Client: How does a binder grip a site where greasy helical side chains lie among glutamates and exposed loop backbone? My target is a YhbY family RNA-binding protein from Pseudomonadota.

Target: MIELTIDQRKALRAEAHHLNPVASIGQNGLTPAVLKEIDGALKAHALIKVKLQGIEREVRPAMFAEICTALACAQVQHIGNILILWREKPEVEKPVAAKPTNRRTAKPKTKKQAAAALEHRRKSTR

Starting nanobody: QVQLVESGGGLVQAEGSLRLSCLVSGDIPSILIMGWYRQAPGKQREFVARISSRGTIEYADSVRGRFTISKDNSKKTLYLQMGSLQPEDTAVYYCRLLINRSYWGQGTQVTVSS

Folding the sequences together gives this model.
Amino acid sequence: MIELTIDQRKALRAEAHHLNPVASIGQNGLTPAVLKEIDGALKAHALIKVKLQGIEREVRPAMFAEICTALACAQVQHIGNILILWREKPEVEKPVAAKPTNRRTAKPKTKKQAAAALEHRRKSTR
Amino acid sequence: QVQLVESGGGLVQAEGSLRLSCLVSGDIPSILIMGWYRQAPGKQREFVARISSRGTIEYADSVRGRFTISKDNSKKTLYLQMGSLQPEDTAVYYCRLLINRSYWGQGTQVTVSS
Repeated sequence: MIELTIDQRKALRAEAHHLNPVASIGQNGLTPAVLKEIDGALKAHALIKVKLQGIEREVRPAMFAEICTALACAQVQHIGNILILWREKPEVEKPVAAKPTNRRTAKPKTKKQAAAALEHRRKSTR
Repeated sequence: QVQLVESGGGLVQAEGSLRLSCLVSGDIPSILIMGWYRQAPGKQREFVARISSRGTIEYADSVRGRFTISKDNSKKTLYLQMGSLQPEDTAVYYCRLLINRSYWGQGTQVTVSS
């Protein structure tokens, strides 16, 4: 199990806020197949939500701990029937890092997205 | 469906030993925690021992050093070896599994006479 500092946890919680669950755990509990699915999701996304379905509240903390021990991942947050997990992806590389998906560079320029308004105006020609 | 059947209880003199068994039946692909609890007449059910799926074992202070929990996955059986039994160990002993919820057995009576 990876331990997070308070600051790391807060940053991961904020990043996770918009995520949708990518895996679920049902009434059969934490099966090998479910663990394999969660492991694959951690490899793909690093930070994931897992939905618990039919898992009673008393069981959930133990299940969270077991997942993170088994998969060497961090407990980011447990909210109701949602577990938020994090595991740093292996450093892979250059090909994957070749696509910068930094949305922060799309700062709202004062005029730019008048492009949508532009389409709105074209109705009057011809 | 998960079912638990405890056995191995009975009457034993103080300082004696008993081994409790809990047979787990049904299709149970993964158990998080297996454990033993006990309830003496007129008292609340109390924790005795547990073993996690990772093999981490915990005991109540009152039984540490005298009781040993173990499991045999091939037989789907949880054990509690009880040694140095004292009259205050008299209780109904219950097996518990944690999967998606707690599953409890019906209990087996242990009576320790002085």

Consultant: It must cover the nonpolar surface without stranding polar groups. All structures and binding changes here are computed, and none is confirmed by measurement. Numbering runs sequentially along each chain rather than by an antibody scheme.

Client: Each round edits the binder and is judged against the best design so far. Does S30->A/L98->G retain less affinity than the start?

Consultant: Yes, far less is predicted. Binder S30 in CDR1 hydrogen-bonds to the target's L30 backbone, and binder L98 in CDR3 rests on target V59. The edits remove a hydroxyl and a hydrophobic side chain; either loss could matter.

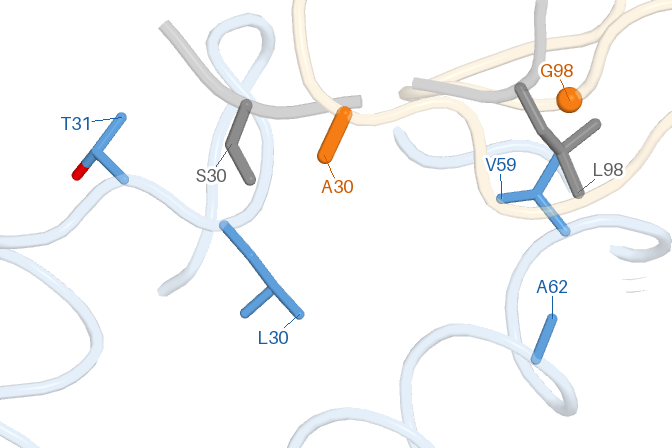
S30->A/L98->G appears near target L30 and V59, with old side chains gray, new ones orange and target residues blue. Only one of the repeated predictions is pictured each time, with dashes for its possible hydrogen bonds; the text goes by what most predictions agree on, which may be fewer bonds.

Client: Does L98->I/R101->H improve recognition?

Consultant: No, predicted recognition worsens sharply. Isoleucine changes the shape facing target V59, and mostly neutral histidine probably cannot keep arginine's salt bridge to target E56. With no reliable pose, the new contacts are unknown.

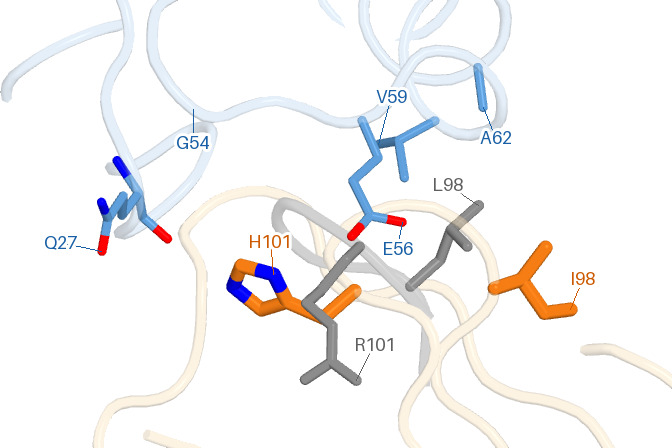
L98->I/R101->H is overlaid on the earlier pose beside target E56 and V59.

Client: Which way would P29->A/R54->K/L98->I/N100->R move binding?

Consultant: Far downward, by prediction. The original residues touch target T31, E66, V59 and Q27 respectively, so all three binding loops are disturbed and no single edit can be blamed.

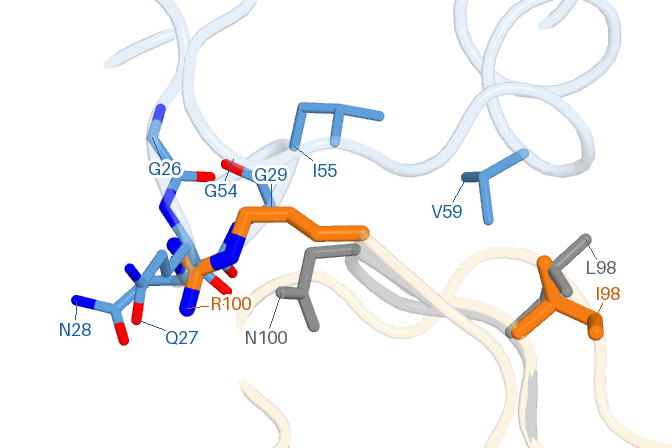
L98->I/N100->R is overlaid on the earlier pose near target Q27, I55 and V59.

Client: What would you anticipate from I33->W/N100->S?

Consultant: A large predicted decline. Binder N100 lies against target Q27 and I55 and hydrogen-bonds to the G54 backbone, which serine may not reach. Binder I33 only grazes target A62, but tryptophan could crowd it.

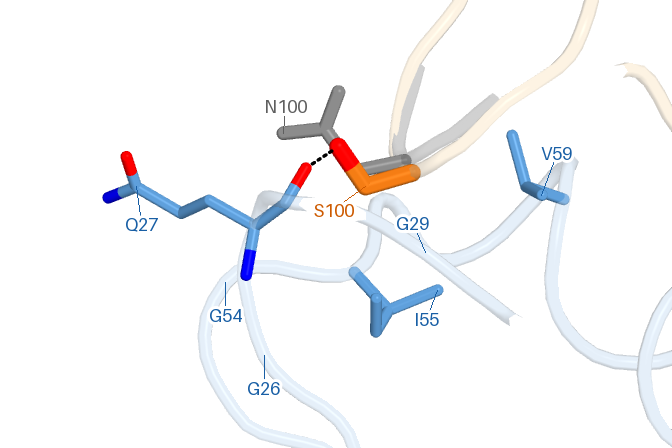
N100->S is shown with target Q27, G54 and I55.

Client: What's the binding outcome of R54->I/N100->S?

Consultant: A steep computed reduction. Besides the same shortening of asparagine, isoleucine removes the charge behind binder R54's salt bridge to target E66.

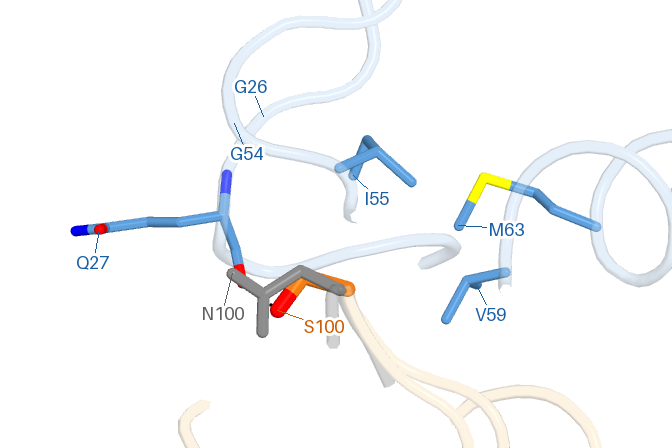
N100->S appears among target Q27, G54 and V59.

Client: Good or bad for binding: L32->V/N100->W?

Consultant: Very bad, the predictions say. Valine may fall short of target M63 and E66, which leucine covers, while tryptophan seems too bulky for asparagine's niche.

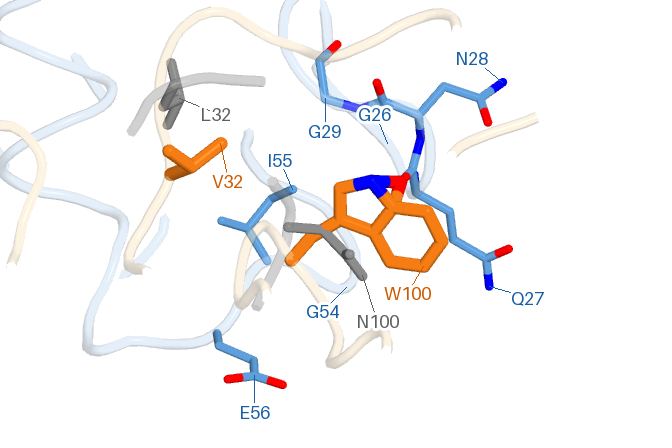
L32->V/N100->W is shown with target Q27, G54 and I55.

Client: Does S53->R/I99->A/N100->D/R101->Y retain less affinity?

Consultant: Yes, much less is expected. Binder S53's hydrogen bond to target E66 is at risk, as are binder I99's faint contacts. CDR3 also gains an acid and loses a base beside target E56, plausibly causing repulsion.

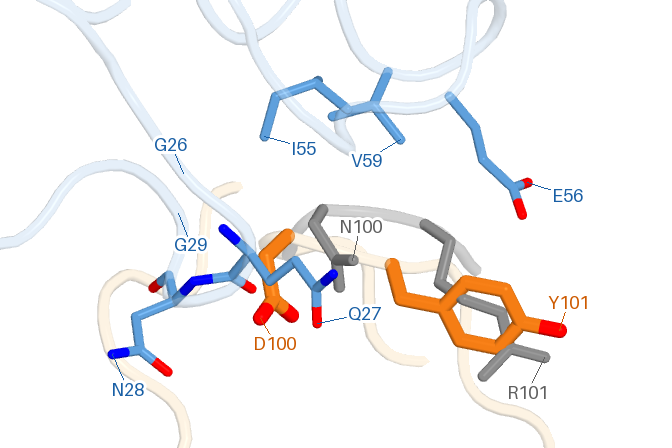
N100->D/R101->Y is overlaid on the earlier pose near target Q27 and E56.

Client: Does N100->S/R101->M improve recognition?

Consultant: No, modelled recognition is far poorer. Methionine keeps much of arginine's length but cannot form its salt bridge to target E56, and serine again may miss target G54.

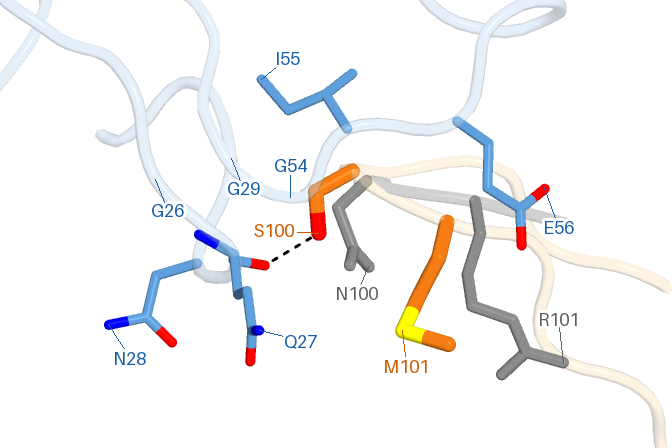
N100->S/R101->M appears beside target G54, I55 and E56.

Client: In what direction would L98->F/R101->N move binding?

Consultant: Sharply downward in the prediction. An aromatic ring may fit target V59 less well than leucine, and asparagine offers target E56 no opposite charge.

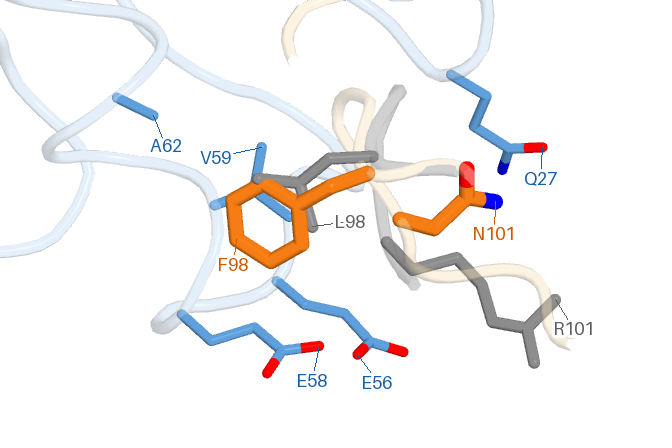
L98->F/R101->N is overlaid on the earlier pose beside target E56 and V59.

Client: What would you expect from L32->G/S53->Q/R101->S/S102->P?

Consultant: A large computed decline. Binder S102 hydrogen-bonds to target E58 through both backbone and side chain, and proline can donate from neither. The other edits threaten contacts with target M63, E66 and E56.

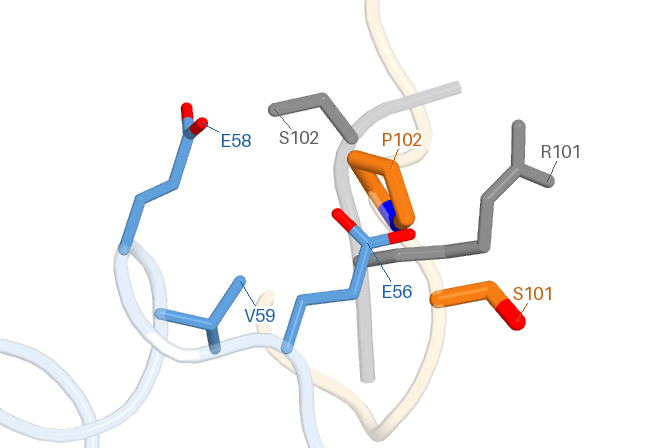
R101->S/S102->P is shown with target E56, E58 and V59.

Client: What's the outcome of R96->A/I99->L?

Consultant: A reduction in predicted binding. Alanine gives up binder R96's salt bridge to target E58, while leucine reshapes a side chain that skims the target's Q27 to G29 loop. The variant's placement is too uncertain to say more.

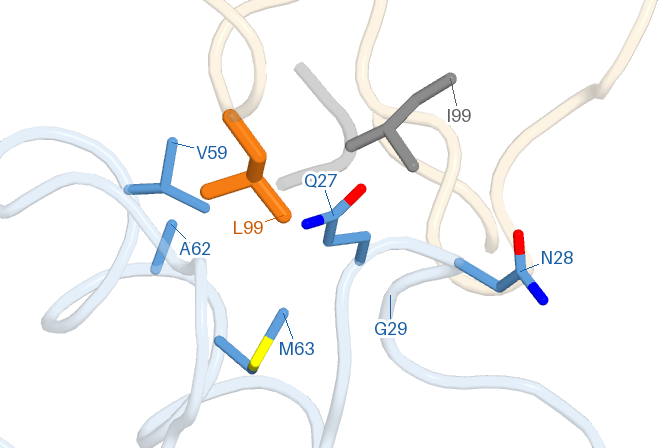
I99->L is overlaid on the earlier pose near target N28, V59 and M63.

Client: Good or bad: S30->L/L32->I?

Consultant: Very bad for modelled binding, so the start remains the best design so far. Leucine puts bulk where serine bonds to the target backbone, and isoleucine's earlier branch may spoil the fit against target M63.

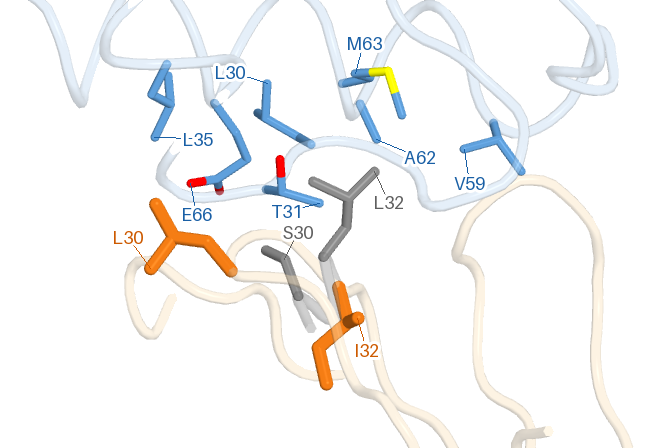
S30->L/L32->I appears with target L30, M63 and E66.

Client: Does P29->D/S30->G retain less affinity?

Consultant: No, it is predicted to hold far more, and both edits carry forward. Aspartate keeps proline's contact with target T31 and adds target P32. Glycine gives up serine's hydrogen bond and lightly brushes target N28 to T31, while binder S102 loses a hydrogen bond to target E58. These contacts hardly explain the gain; perhaps a more flexible CDR1 settles better.

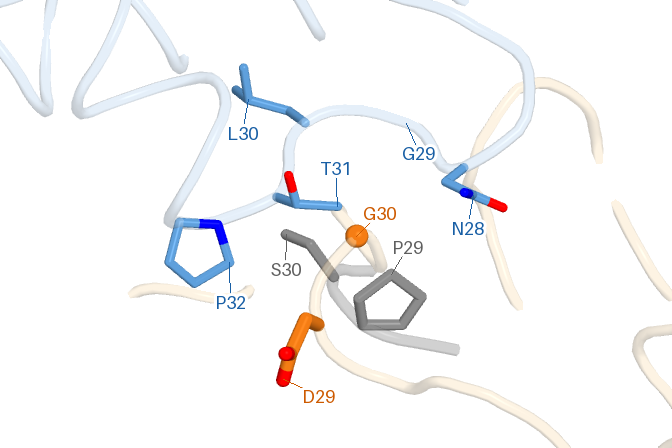
P29->D/S30->G is shown along target N28 to P32.

Client: Does S53->F/R54->A improve recognition?

Consultant: Yes, predicted recognition improves, and both edits stay. Serine by now only grazes target E66, whereas phenylalanine reaches target L35 and A70, plausibly burying nonpolar surface. Arginine lies against target E66 and T69; alanine still touches T69 and bonds to E66 through its backbone. Binder S52 also gains a hydrogen bond to that glutamate.

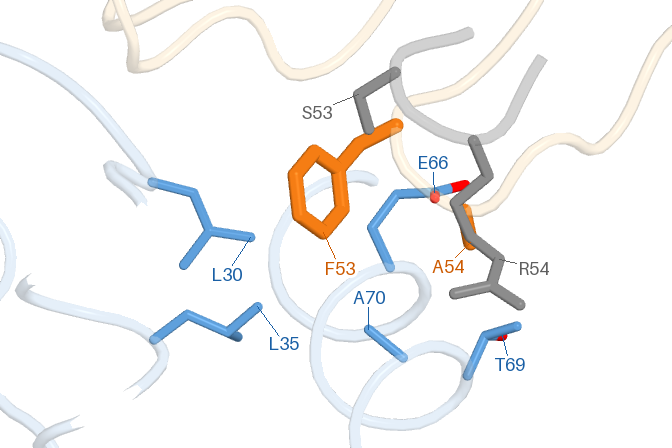
S53->F/R54->A appears with target L35, E66, T69 and A70.

Client: Which way would L32->V/L98->E/R101->M/S102->D move binding?

Consultant: Far downward, as modelled. Binder L32 now nestles among target L30, A62, M63 and E66, where valine may leave a gap. CDR3 also turns more negative near target E56 and E58, with a charge replacing the leucine on target V59.

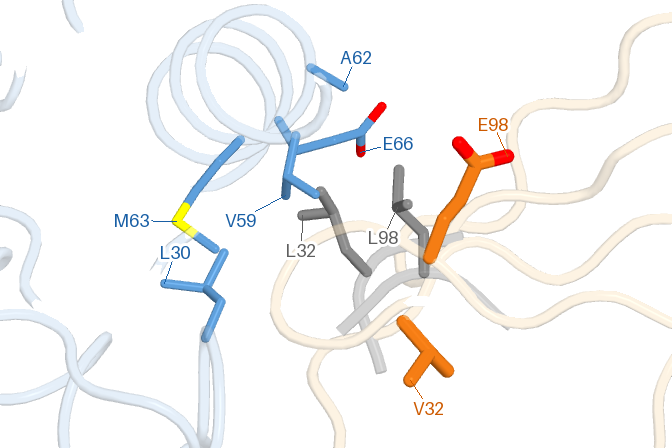
L32->V/L98->E is overlaid on the earlier pose near target L30, V59 and M63.

Client: What would you anticipate from I33->T/I99->K?

Consultant: A predicted decline. Lysine trades isoleucine's glancing contacts for packing against target N28, and threonine loses the light touch on target A62. Contacts with target P32, T69 and A70 also disappear, suggesting a shift in seating.

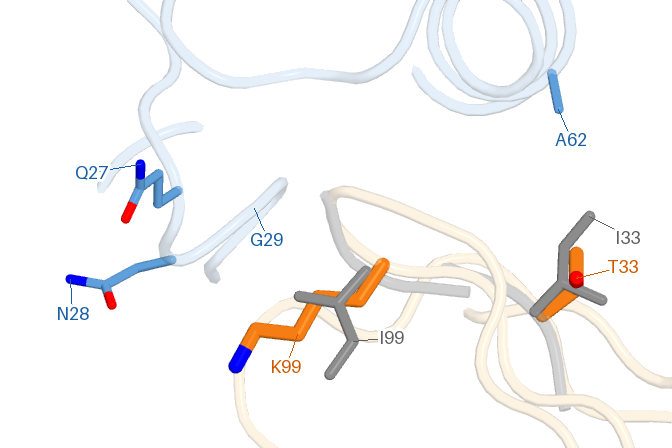
I33->T/I99->K is shown with target N28 and A62.

Client: What's the binding outcome of L32->N/I33->S?

Consultant: A large predicted reduction. Both side chains turn polar, and asparagine is probably a poor substitute for leucine against target L30, A62 and M63.

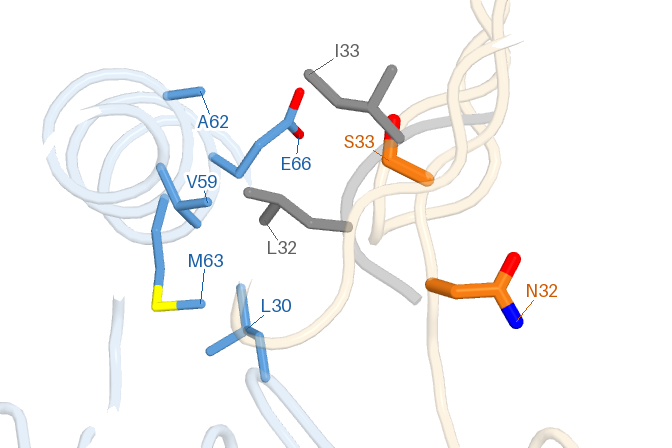
L32->N/I33->S appears near target L30, A62 and M63.

Client: Good or bad: I33->T/F53->Y/I57->L/I99->K?

Consultant: Bad for computed binding. Tyrosine keeps target L35 but exchanges A70 for E66. Lysine meets target N28, while threonine and leucine make no lasting contact. Binder S52's hydrogen bond goes, along with packing against target P32 and T69.

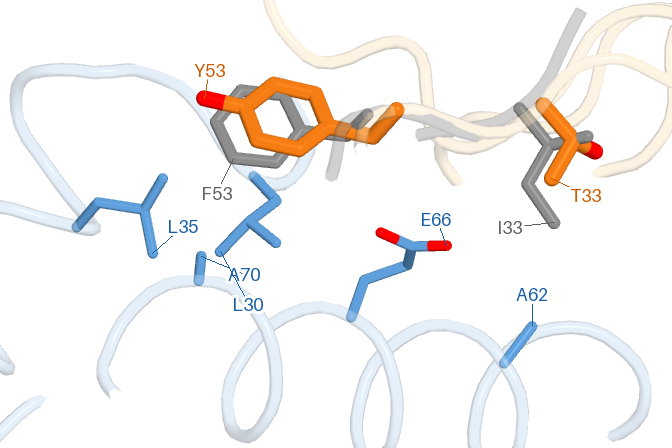
I33->T/F53->Y is shown with target L35, A62, E66 and A70.

Client: Does G55->D/T56->N/I99->K/S102->T retain less affinity?

Consultant: No, it holds more by prediction, and all the edits are kept. Threonine hydrogen-bonds to target E58, which serine only brushes, and lysine again meets target N28. Aspartate makes no steady contact, and asparagine just reaches target T69. Binder I33 and F53 gain packing against target E66, and F53 against target L30, though CDR2's hydrogen bonds to E66 and the contact with target P32 are lost. Since I99->K also appears in losing variants, it cannot take the credit alone.

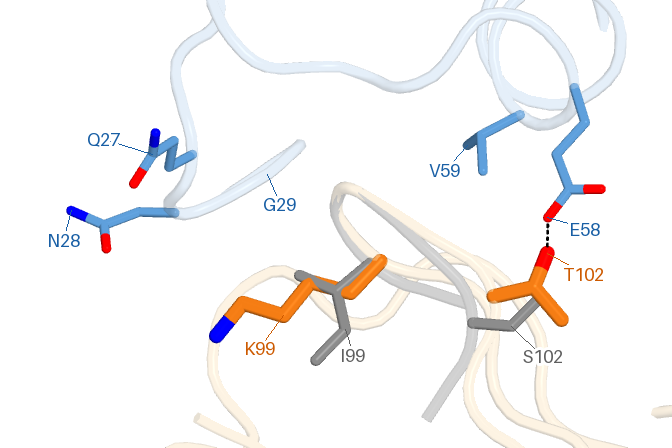
I99->K/S102->T appears with target N28, E58 and V59.

Client: Which design is best overall?

Consultant: This one, carrying P29->D/S30->G/S53->F/R54->A/G55->D/T56->N/I99->K/S102->T. Its interface is confidently modelled, and its predicted binding is far better than the start's.

Final design: QVQLVESGGGLVQAEGSLRLSCLVSGDIDGILIMGWYRQAPGKQREFVARISFADNIEYADSVRGRFTISKDNSKKTLYLQMGSLQPEDTAVYYCRLLKNRTYWGQGTQVTVSS

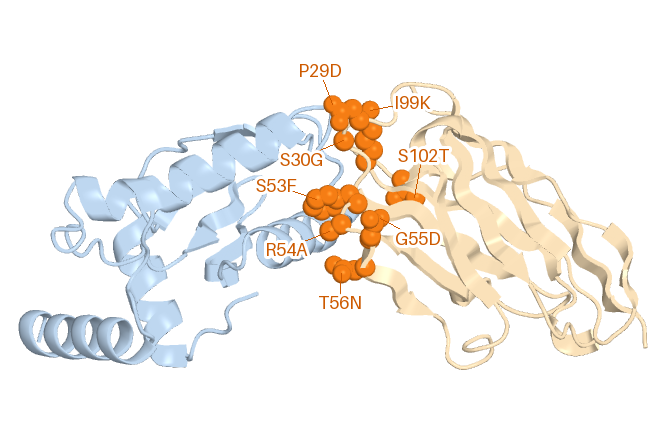
The final complex shows the target in pale blue, the binder in pale orange and the changed side chains as orange spheres.

Client: So what does this target want from a binder?

Consultant: Every round combines edits, so single-position preferences are inferences. The predictions favor a hydrophobic center: binder L32 against target L30, A62 and M63, I33 beside it, and F53 over target L35 and A70. They also favor aspartate and glycine together at binder positions 29 and 30, next to target T31.

In CDR3 they favor well-matched polar side chains. Binder N100 sits against target Q27 and pairs backbones with target E56, binder R101 forms a salt bridge to that glutamate, and binder T102 offers target E58 a hydroxyl. Binder K99 is accommodated against target N28.

Every variant replacing binder L32, I33, R96, L98, N100 or R101 is predicted to bind worse. The predictions therefore argue against shrinking those hydrophobic residues or making them polar, and against stripping positive charge from CDR3 or adding acids opposite target E56 and E58.